# Antibody mutations against a MoaF-like domain from *Glycomyces*

The site on this *Glycomyces* MoaF-like domain-containing protein poses a mixed chemical problem. Its strands present hydrophobic side chains and exposed backbone, interspersed with acidic residues, so an antibody must cover nonpolar surface while compensating the polar groups it takes from water. Every binding outcome here is a judgement computed from predicted structures, and neither structures nor outcomes are measured.

Target: MSDFAFAGKVFEIRLDNGVVFRNTYGPGGDKLRYEMIDGATEGGSGTVDLYVGEVAEGVYLVGWNEESGTAVTQVMDFNTKRITAFFSLDEDGGRTGEVHDGTFQEVI

Starting antibody Fv: VH: EVQLVESGGGLVQPGGSLRLSCAASGFSLDGILMNWVRQAPGKGLEWVGQILLPSDDSTTHYAESVKGRFTISRDDSKNSLYLQMNSLKTEDTAVYYCARDNVIFLGKLIYWGQGTTVTVSS VL: DIVMTQTPLSLSVTPGQPASISCKSSQSLVRGRGYTYLNWVLQKPGQSPQRLIYEVSKRYSGVPDRFSGSGSGTDFTLKISRVEAEDVGVYYCMQVVNYLTFGQGTKLEIK

Backbone model:
Amino acid sequence: MSDFAFAGKVFEIRLDNGVVFRNTYGPGGDKLRYEMIDGATEGGSGTVDLYVGEVAEGVYLVGWNEESGTAVTQVMDFNTKRITAFFSLDEDGGRTGEVHDGTFQEVI
Amino acid sequence: EVQLVESGGGLVQPGGSLRLSCAASGFSLDGILMNWVRQAPGKGLEWVGQILLPSDDSTTHYAESVKGRFTISRDDSKNSLYLQMNSLKTEDTAVYYCARDNVIFLGKLIYWGQGTTVTVSS
Amino acid sequence: DIVMTQTPLSLSVTPGQPASISCKSSQSLVRGRGYTYLNWVLQKPGQSPQRLIYEVSKRYSGVPDRFSGSGSGTDFTLKISRVEAEDVGVYYCMQVVNYLTFGQGTKLEIK
């Protein structure tokens, strides 16, 4: 079991654009299975390898790459239960990105 | 450049079957919503169905008017989507478009294909 | 489930004059904290649909600034400040919250 605050746990993440995830973090803190649980996108899922750094006490930078070419970088603040996520993806021969913020809460 | 090219349209008798293709280029089919939308002659746009990619079961949804007769599937090796249409009716006559959306950037990254024409008549 | 209702269904406009199209949804198109998922689509004669506006008021690249969108919740408006000949076609509002559903379309013609 990793010392990371998220290791071996399940979280619900609610972003400012209405997107909702259920994230299951592996006990080593190096894997994530995400599931989309919002309406028409319900059932969307993937498994990714995590790149993690603790940037302050209880605050983690968590990044991953998806097969689609999407890259995600999250800052999870366990002191406030706030998350900020940068999504980067390919569009029209270049890269585009958005920053979204939200909250997370442990489930189970 | 993002491009969607539909093909496989044609003339078919009522009760027949037809398979449409949507070939995607400039992006991977993974991590997106792909839609089929149709337009009967002189009518507006009508949503037909959608496939969510990736998903555990290749999650699909259909308009009530086509449920049980139409099936959406994918072939990632060809970066393509298919619409299998069975038990076709004259009211299925339309131009069929595929349309892409991104599940995180809802509505922002929508792209339309150029359409393929299906005519169901005796 | 979400029904989109457009008015008017047809519009005839003198070149250089403004045009306005109303769209109402049967349910709120807001998700999260203030993201509103209403798009406008233009279909020119003999062409496939082309994207115009997303998130109520944001223009896609290449869309002229004479096109503007506004509204909130369930009530939306597309305005063209000065109609030009290339603006003819059928305009659809489209919700993207739960699948895709479209208004009936508004046919814009030049007088």
């Amino acid at each position: 079991m990793s010392d990371f605050a998220f290791a071996g746990k399940v979280f619900e993440i609610r972003l400012d654009n209405g997107v909702v995830f259920r994230n299951t973090y592996g006990p080593g803190g190096d894997k994530l299975r995400y599931e989309m649980i919002d309406g028409a996108t319900e059932g969307g899922s993937g498994t990714v390898d995590l790149y993690v750094g603790e940037v302050a006490e209880g605050v983690y930078l968590v990044g991953w790459n998806e097969e689609s070419g999407t890259a995600v970088t999250q800052v999870m603040d366990f002191n406030t239960k706030r998350i900020t996520a940068f999504f980067s993806l390919d569009e029209d021969g270049g890269r585009t990105g958005e920053v979204h913020d939200g909250t997370f809460q442990e489930v189970i | 450049e993002v491009q969607l090219v539909e093909s496989g349209g044609g003339l078919v008798q009522p009760g027949g079957s037809l398979r449409l293709s949507c070939a995607a280029s400039g992006f991977s089919l993974d991590g997106i919503l792909m839609n089929w939308v149709r337009q009967a002659p002189g009518k507006g746009l009508e949503w037909v169905g959608q496939i969510l990619l990736p998903s555990d079961d290749s999650t699909t949804h259909y308009a009530e008017s086509v449920k049980g007769r139409f099936t959406i599937s994918r072939d990632d090796s060809k970066n393509s989507l298919y619409l299998q249409m069975n038990s076709l009716k004259t009211e299925d006559t339309a131009v069929y478009y595929c349309a892409r959306d991104n599940v995180i950037f809802l509505g922002k990254l929508i792209y339309w294909g150029q359409g393929t024409t299906v005519t169901v008549s005796s | 489930d979400i029904v989109m209702t457009q008015t008017p269904l047809s519009l005839s406009v003198t070149p250089g004059q403004p045009a306005s199209i109303s769209c109402k949804s049967s349910q709120s198109l807001v998700r999260g904290r203030g993201y509103t998922y209403l798009n406008w689509v233009l279909q020119k004669p003999g062409q496939s649909p082309q994207r115009l506006i997303y998130e109520v008021s944001k223009r896609y690249s290449g869309v002229p600034d004479r096109f503007s969108g506004s509204g909130s919740g369930t009530d939306f408006t597309l305005k063209i400040s000065r109609v030009e000949a290339e603006d003819v076609g059928v305009y659809y509002c489209m919700q993207v919250v739960n699948y895709l559903t479209f208004g009936q379309g508004t046919k814009l013609e030049i007088k």

Numbering is sequential along each chain. Antibody residues are labelled heavy or light; unlabelled residues belong to the target. Each mutant is compared with the parent sequence, the best design so far.

## Heavy leucine 106 to isoleucine

This mutation gives a predicted gain and enters the parent sequence. Leucine has no stable contact, and isoleucine only grazes Asn17 and Val19. Its β-branching may adjust the CDR-H3 loop, since heavy Arg100 gains a salt bridge with Glu91.

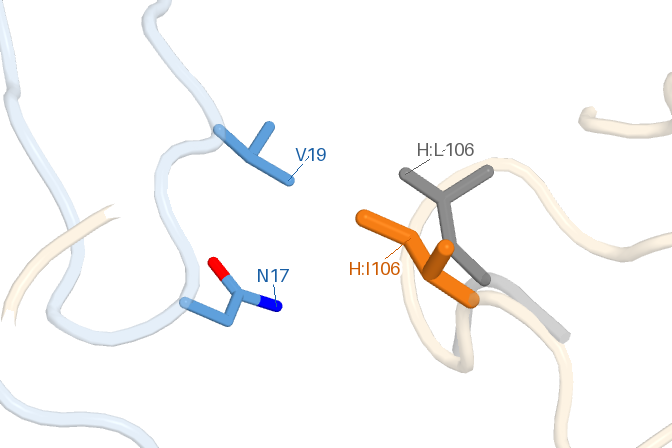
Heavy leucine 106 to isoleucine, with the old side chain gray, the new one orange, and target Asn17 and Val19 blue. In every panel, a dashed line is a polar contact in that particular model; the text follows the consensus of the predictions, so the two can differ.

## Heavy proline 54 to tyrosine and phenylalanine 105 to asparagine; light glycine 32 to alanine and tyrosine 37 to serine

Predicted affinity falls sharply. In the parent sequence, heavy Phe105 covers Phe87, Leu89 and Thr96 through Glu98, while light Tyr37 hydrogen-bonds to the Asn17 backbone. Removing both rings is plausibly costly, but the mutant cannot be placed reliably, so its contacts are unknown.

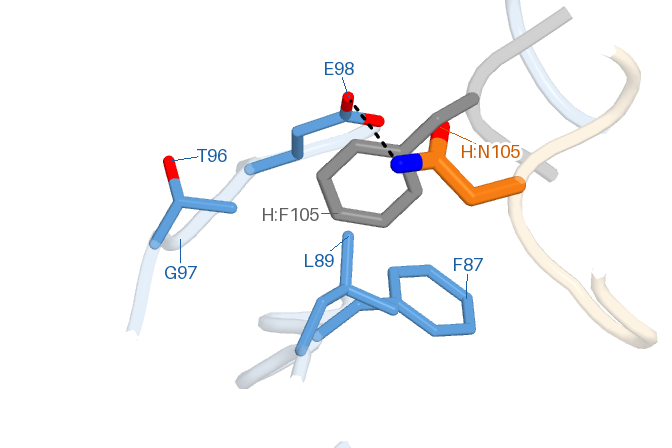
Heavy phenylalanine 105 to asparagine, with target Phe87, Leu89 and Glu98.

## Heavy serine 58 to aspartate

Predicted affinity is essentially unchanged, and serine stays. Neither residue holds a contact with the target, which probably explains why the added charge matters little.

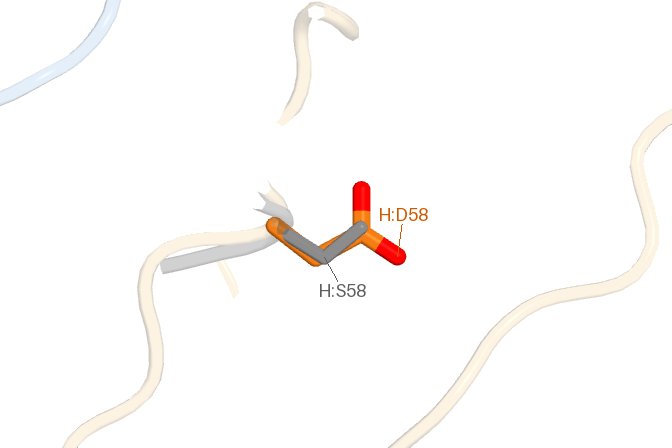
Heavy serine 58 to aspartate, with no target residue near enough to draw.

## Heavy isoleucine 32 to threonine, proline 54 to methionine and isoleucine 110 to leucine; light asparagine 98 to threonine

The result is a predicted gain, and all four mutations are carried forward. Heavy Pro54 offers a backbone hydrogen bond to Ser45, whereas the flexible methionine lies against Tyr34, Met36, Gly44 and Ser45. Heavy Asp56 gives up its salt bridge with target Arg33 and bonds to the backbone of Ser45 and Thr47. The other mutated residues make little or no contact, although no mutation's contribution is isolated.

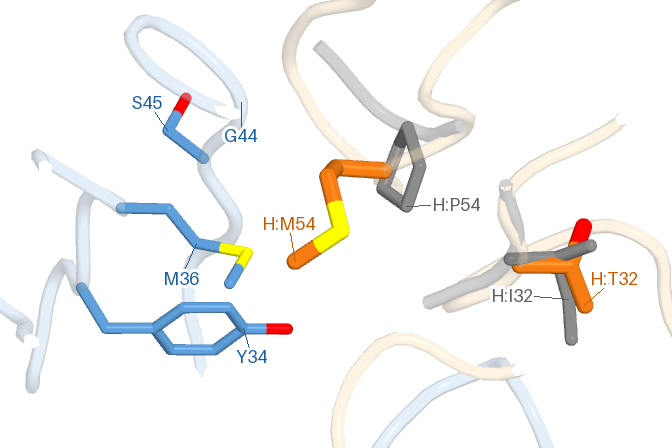
Heavy proline 54 to methionine and isoleucine 32 to threonine, with target Tyr34, Met36 and Ser45.

## Heavy glycine 31 to tyrosine, serine 55 to proline, aspartate 57 to lysine and aspartate 101 to glutamine

Together these bring a predicted loss. The tyrosine adds packing against Glu66 and Ser68, and the proline meets Gly46 where serine meets Glu67. Elsewhere, heavy Leu33 leaves Thr41 and light Glu55 approaches the similarly charged Glu98. These costs may outweigh the new packing, but no single cause stands out.

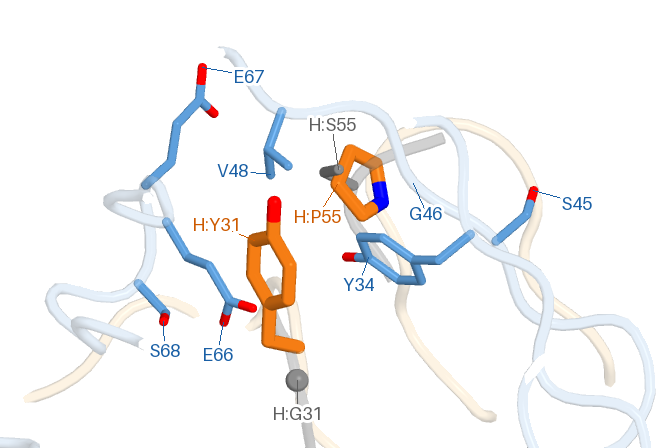
Heavy serine 55 to proline and glycine 31 to tyrosine, with target Gly46, Glu66, Glu67 and Ser68.

## Heavy phenylalanine 105 to aspartate

Predicted affinity falls. Aspartate hydrogen-bonds to Asn17 and His100, but abandons the ring's packing on Phe87 and Leu89 and puts negative charge beside Glu98. The polar bonds appear to be poor compensation for hydrophobic burial.

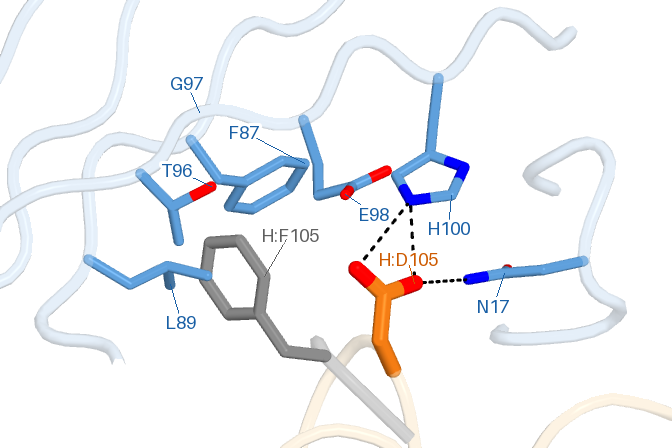
Heavy phenylalanine 105 to aspartate, with target Asn17, Phe87, Leu89, Glu98 and His100.

## Heavy methionine 54 to phenylalanine

This mutant shows a predicted loss. The ring reaches the same residues as methionine, yet heavy Asp56 loses its backbone bond to Ser45. A flexible side chain may fill this space with less disturbance to the adjacent backbone pairing.

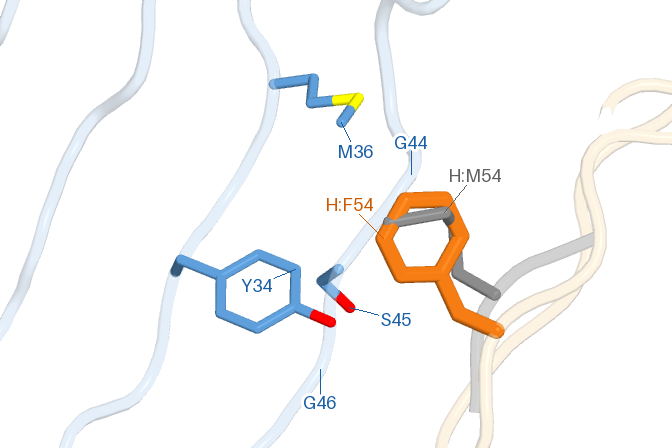
Heavy methionine 54 to phenylalanine, with target Tyr34, Met36, Gly44 and Ser45.

## Heavy phenylalanine 27 to aspartate, serine 55 to glycine and aspartate 56 to tyrosine; light tyrosine 99 to arginine

A large predicted loss follows. The antibody shifts on the target, and none of the new residues keeps a stable contact. The bonds from heavy Asp56 to Ser45 and Thr47 disappear, as does the packing of light Tyr99 on Ala40, suggesting that several supports fail together.

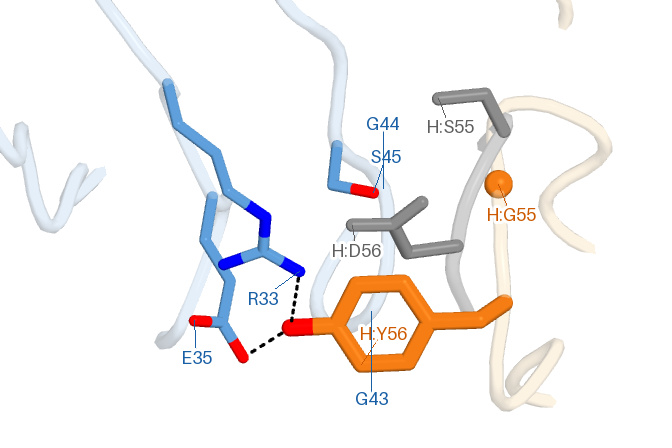
Heavy aspartate 56 to tyrosine and serine 55 to glycine, with the old antibody overlaid on the new pose near target Arg33, Glu35 and Ser45.

## Heavy glycine 26 to proline, serine 28 to phenylalanine and phenylalanine 105 to isoleucine; light glycine 32 to aspartate

Predicted affinity falls with this combination. Heavy Ile105 retains Leu89 and Glu98 but misses Phe87, Thr96 and Gly97, perhaps because it lacks the ring's breadth. Heavy position 28 also loses Ser68, and light Arg33 its backbone bond to Asp16, so the cost may be shared.

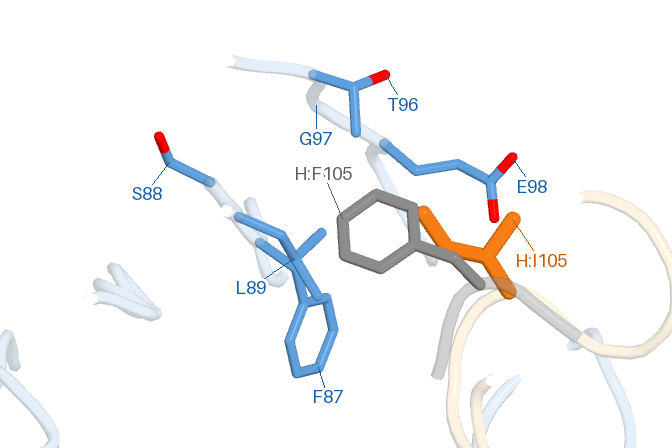
Heavy phenylalanine 105 to isoleucine, with target Phe87, Leu89 and Glu98.

## Heavy leucine 109 to phenylalanine

The mutation produces a predicted loss. Leucine only brushes Leu89 and Glu91, whereas phenylalanine presses against both and reaches Asp92 and Thr96. However, heavy Ser28 and heavy Asp30 leave Ser68, and light Arg33 loses its backbone bond to Asp16. Accommodating the ring may unsettle distant contacts.

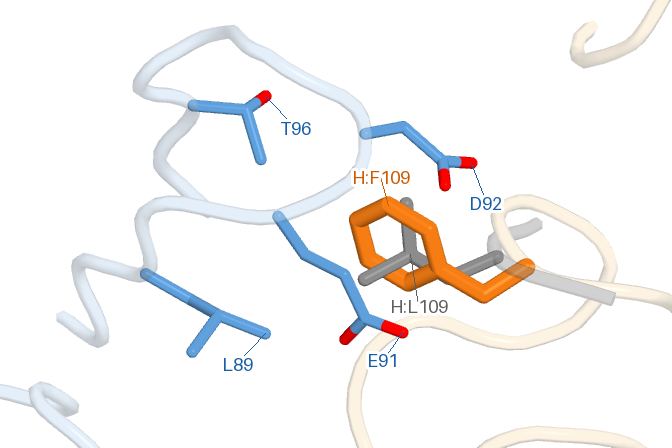
Heavy leucine 109 to phenylalanine, with target Leu89, Glu91, Asp92 and Thr96.

## Light arginine 33 to lysine

Predicted affinity rises, and lysine joins the parent sequence. It preserves arginine's packing and backbone bond with Asp16 without the close approach to positively charged Arg82. Reduced repulsion is a plausible reason, alongside new hydrogen bonds from heavy Gln50 to Ala40 and heavy Asp57 to Ser45.

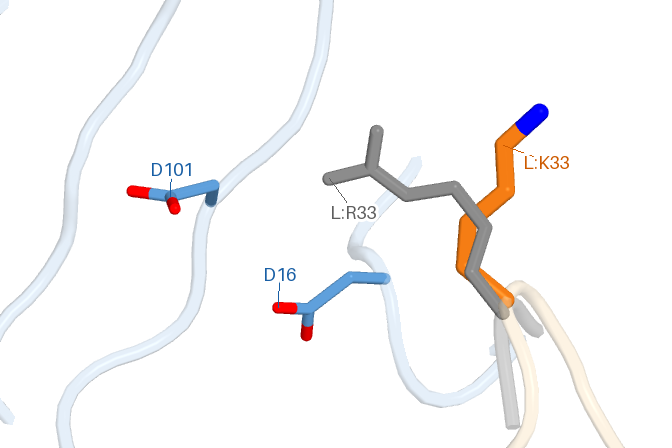
Light arginine 33 to lysine, with target Asp16 and Asp101.

## Heavy isoleucine 104 to tryptophan

Here the outcome is a predicted loss. Tryptophan keeps Phe21 and Phe87 and extends to Tyr34, Met36, Glu66 and Thr70, but isoleucine's backbone hydrogen bond to Asn17 is gone. Heavy Met54 also loses Met36, suggesting that the indole gains its contacts by displacing better ones.

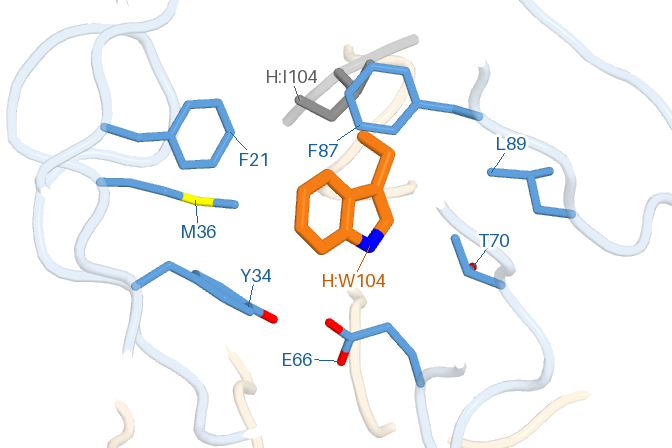
Heavy isoleucine 104 to tryptophan, with target Phe21, Tyr34, Met36 and Phe87.

## Heavy aspartate 56 to glutamine

With glutamine, predicted affinity falls. Aspartate pairs backbones with Ser45, rests on Gly46 and hydrogen-bonds to Thr47; glutamine sustains none of this, and heavy Asp57 also loses bonds to Ser45. The short carboxylate side chain probably helps hold CDR-H2 against this strand.

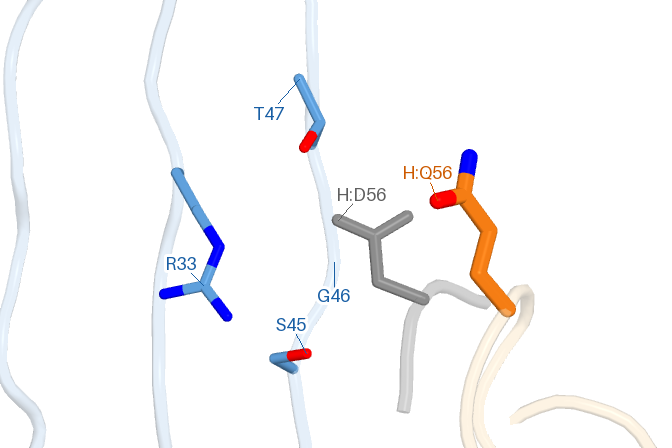
Heavy aspartate 56 to glutamine, with target Ser45, Gly46 and Thr47.

## Heavy leucine 52 to tyrosine, arginine 100 to tyrosine, isoleucine 104 to phenylalanine and lysine 108 to asparagine

The predicted loss is large. Replacing heavy Arg100 and heavy Lys108 removes their respective salt bridges with Glu91 and Glu98. Heavy Phe104 lacks the backbone bond to Asn17, heavy position 52 moves from Thr41 to Gly43, and the antibody sits differently. Lost charge pairing and added bulk may both contribute.

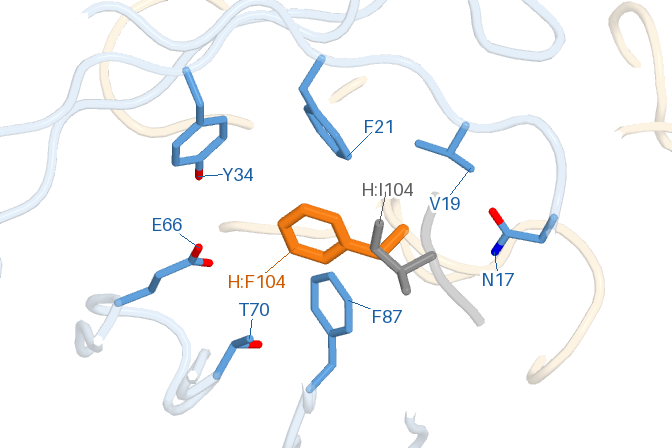
Heavy isoleucine 104 to phenylalanine, with target Asn17, Phe21 and Phe87.

## Light arginine 31 to threonine

Predicted affinity falls. Arginine forms a salt bridge with Asp38 and hydrogen-bonds to the Gly18 backbone, whereas threonine bonds to the Asn17 backbone. A short, neutral side chain apparently cannot replace arginine's reach and charge.

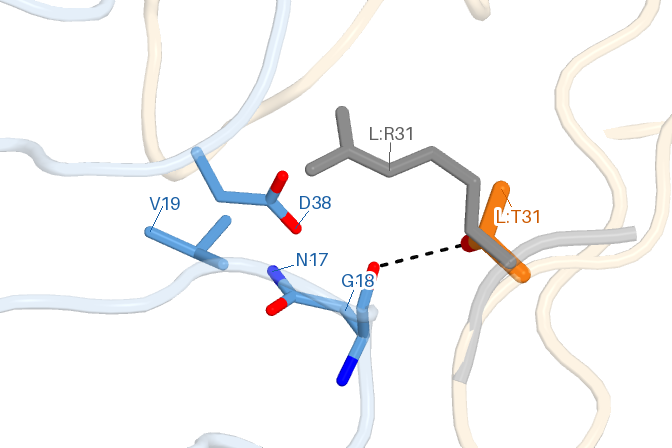
Light arginine 31 to threonine, with target Asn17, Gly18 and Asp38.

## Heavy isoleucine 106 to alanine; light arginine 31 to alanine, glycine 32 to serine and tyrosine 35 to histidine

This mutant suffers a large predicted loss. Light Ser32 adds hydrogen bonds to Asp16, but light Ala31 cannot bridge to Asp38, and light His35 keeps His100 while losing Asp16 and Asn17. Heavy Ala106 makes no lasting contact. The smaller side chains probably leave this region poorly covered.

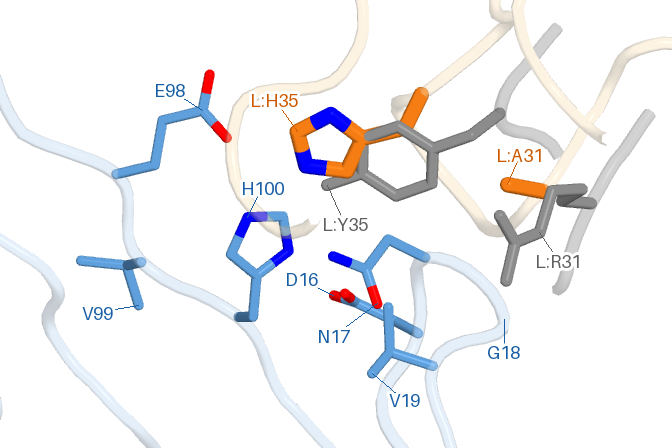
Light tyrosine 35 to histidine and arginine 31 to alanine, with target Asp16, Asn17, Gly18 and His100.

## Heavy serine 55 to asparagine, threonine 59 to leucine and isoleucine 104 to valine; light tyrosine 35 to leucine

Predicted affinity falls steeply. Heavy Val104 keeps the Asn17 bond but no longer reaches Phe21, and light Leu35 gives up Asp16 and His100. Heavy position 59 trades Thr41 for Glu42 and Gly43, while heavy Asp56 loses its pairing with Ser45. These scattered losses may add up.

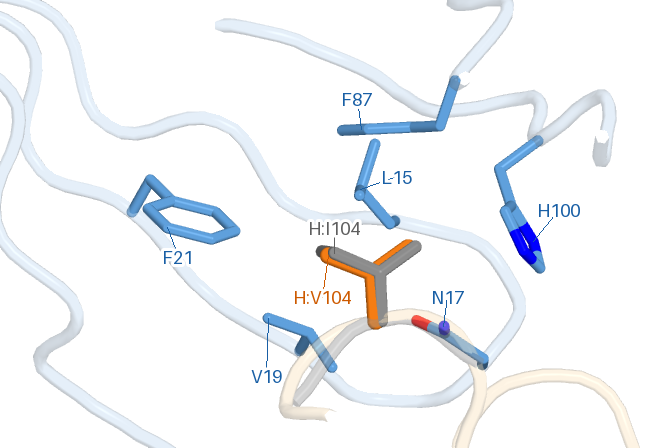
Heavy isoleucine 104 to valine, with target Asn17, Phe21 and Phe87.

## The resulting sequence and the target's preferences

The best design overall carries heavy Thr32, Met54, Ile106 and Leu110 with light Lys33 and Thr98. It shows a large predicted gain over the start, and its interface is modelled with confidence.

Final Fv: VH: EVQLVESGGGLVQPGGSLRLSCAASGFSLDGTLMNWVRQAPGKGLEWVGQILLMSDDSTTHYAESVKGRFTISRDDSKNSLYLQMNSLKTEDTAVYYCARDNVIFIGKLLYWGQGTTVTVSS VL: DIVMTQTPLSLSVTPGQPASISCKSSQSLVRGKGYTYLNWVLQKPGQSPQRLIYEVSKRYSGVPDRFSGSGSGTDFTLKISRVEAEDVGVYYCMQVVTYLTFGQGTKLEIK

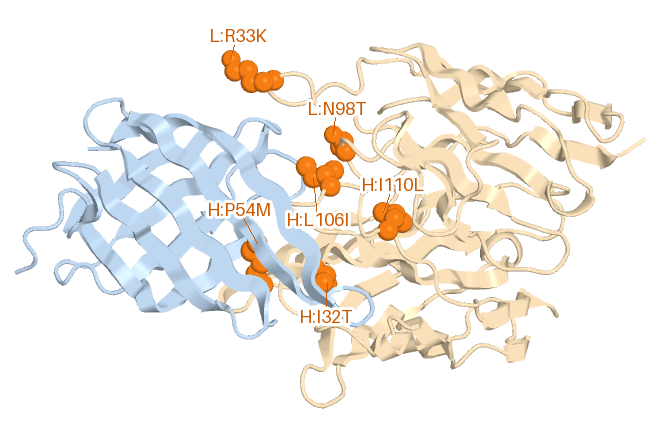
The final complex, with the target pale blue, the antibody pale orange, and side chains that differ from the start as orange spheres.

The predictions favor a closely fitted hydrophobic center: isoleucine at heavy 104 against Phe21 and Phe87, with its backbone bonded to Asn17; phenylalanine at heavy 105 across Phe87 and Leu89; and flexible methionine at heavy 54 against Tyr34 and Met36.

Around this center, they favor aspartate at heavy 56 along Ser45 through Thr47, and positive side chains at heavy 100, heavy 108 and light 31, facing Glu91, Glu98 and Asp38 respectively. Near Asp16, lysine suits light 33 and tyrosine suits light 35. Support for heavy 100, heavy 108 and light 35 rests on contacts and combined mutants only.

The predictions disfavor bulkier rings at heavy 54, 104 and 109, negative charge at heavy 105, and changes that disrupt the backbone hydrogen bonds with Asp16, Asn17 and Ser45. On this target, extra packing is not expected to help when it displaces existing contacts.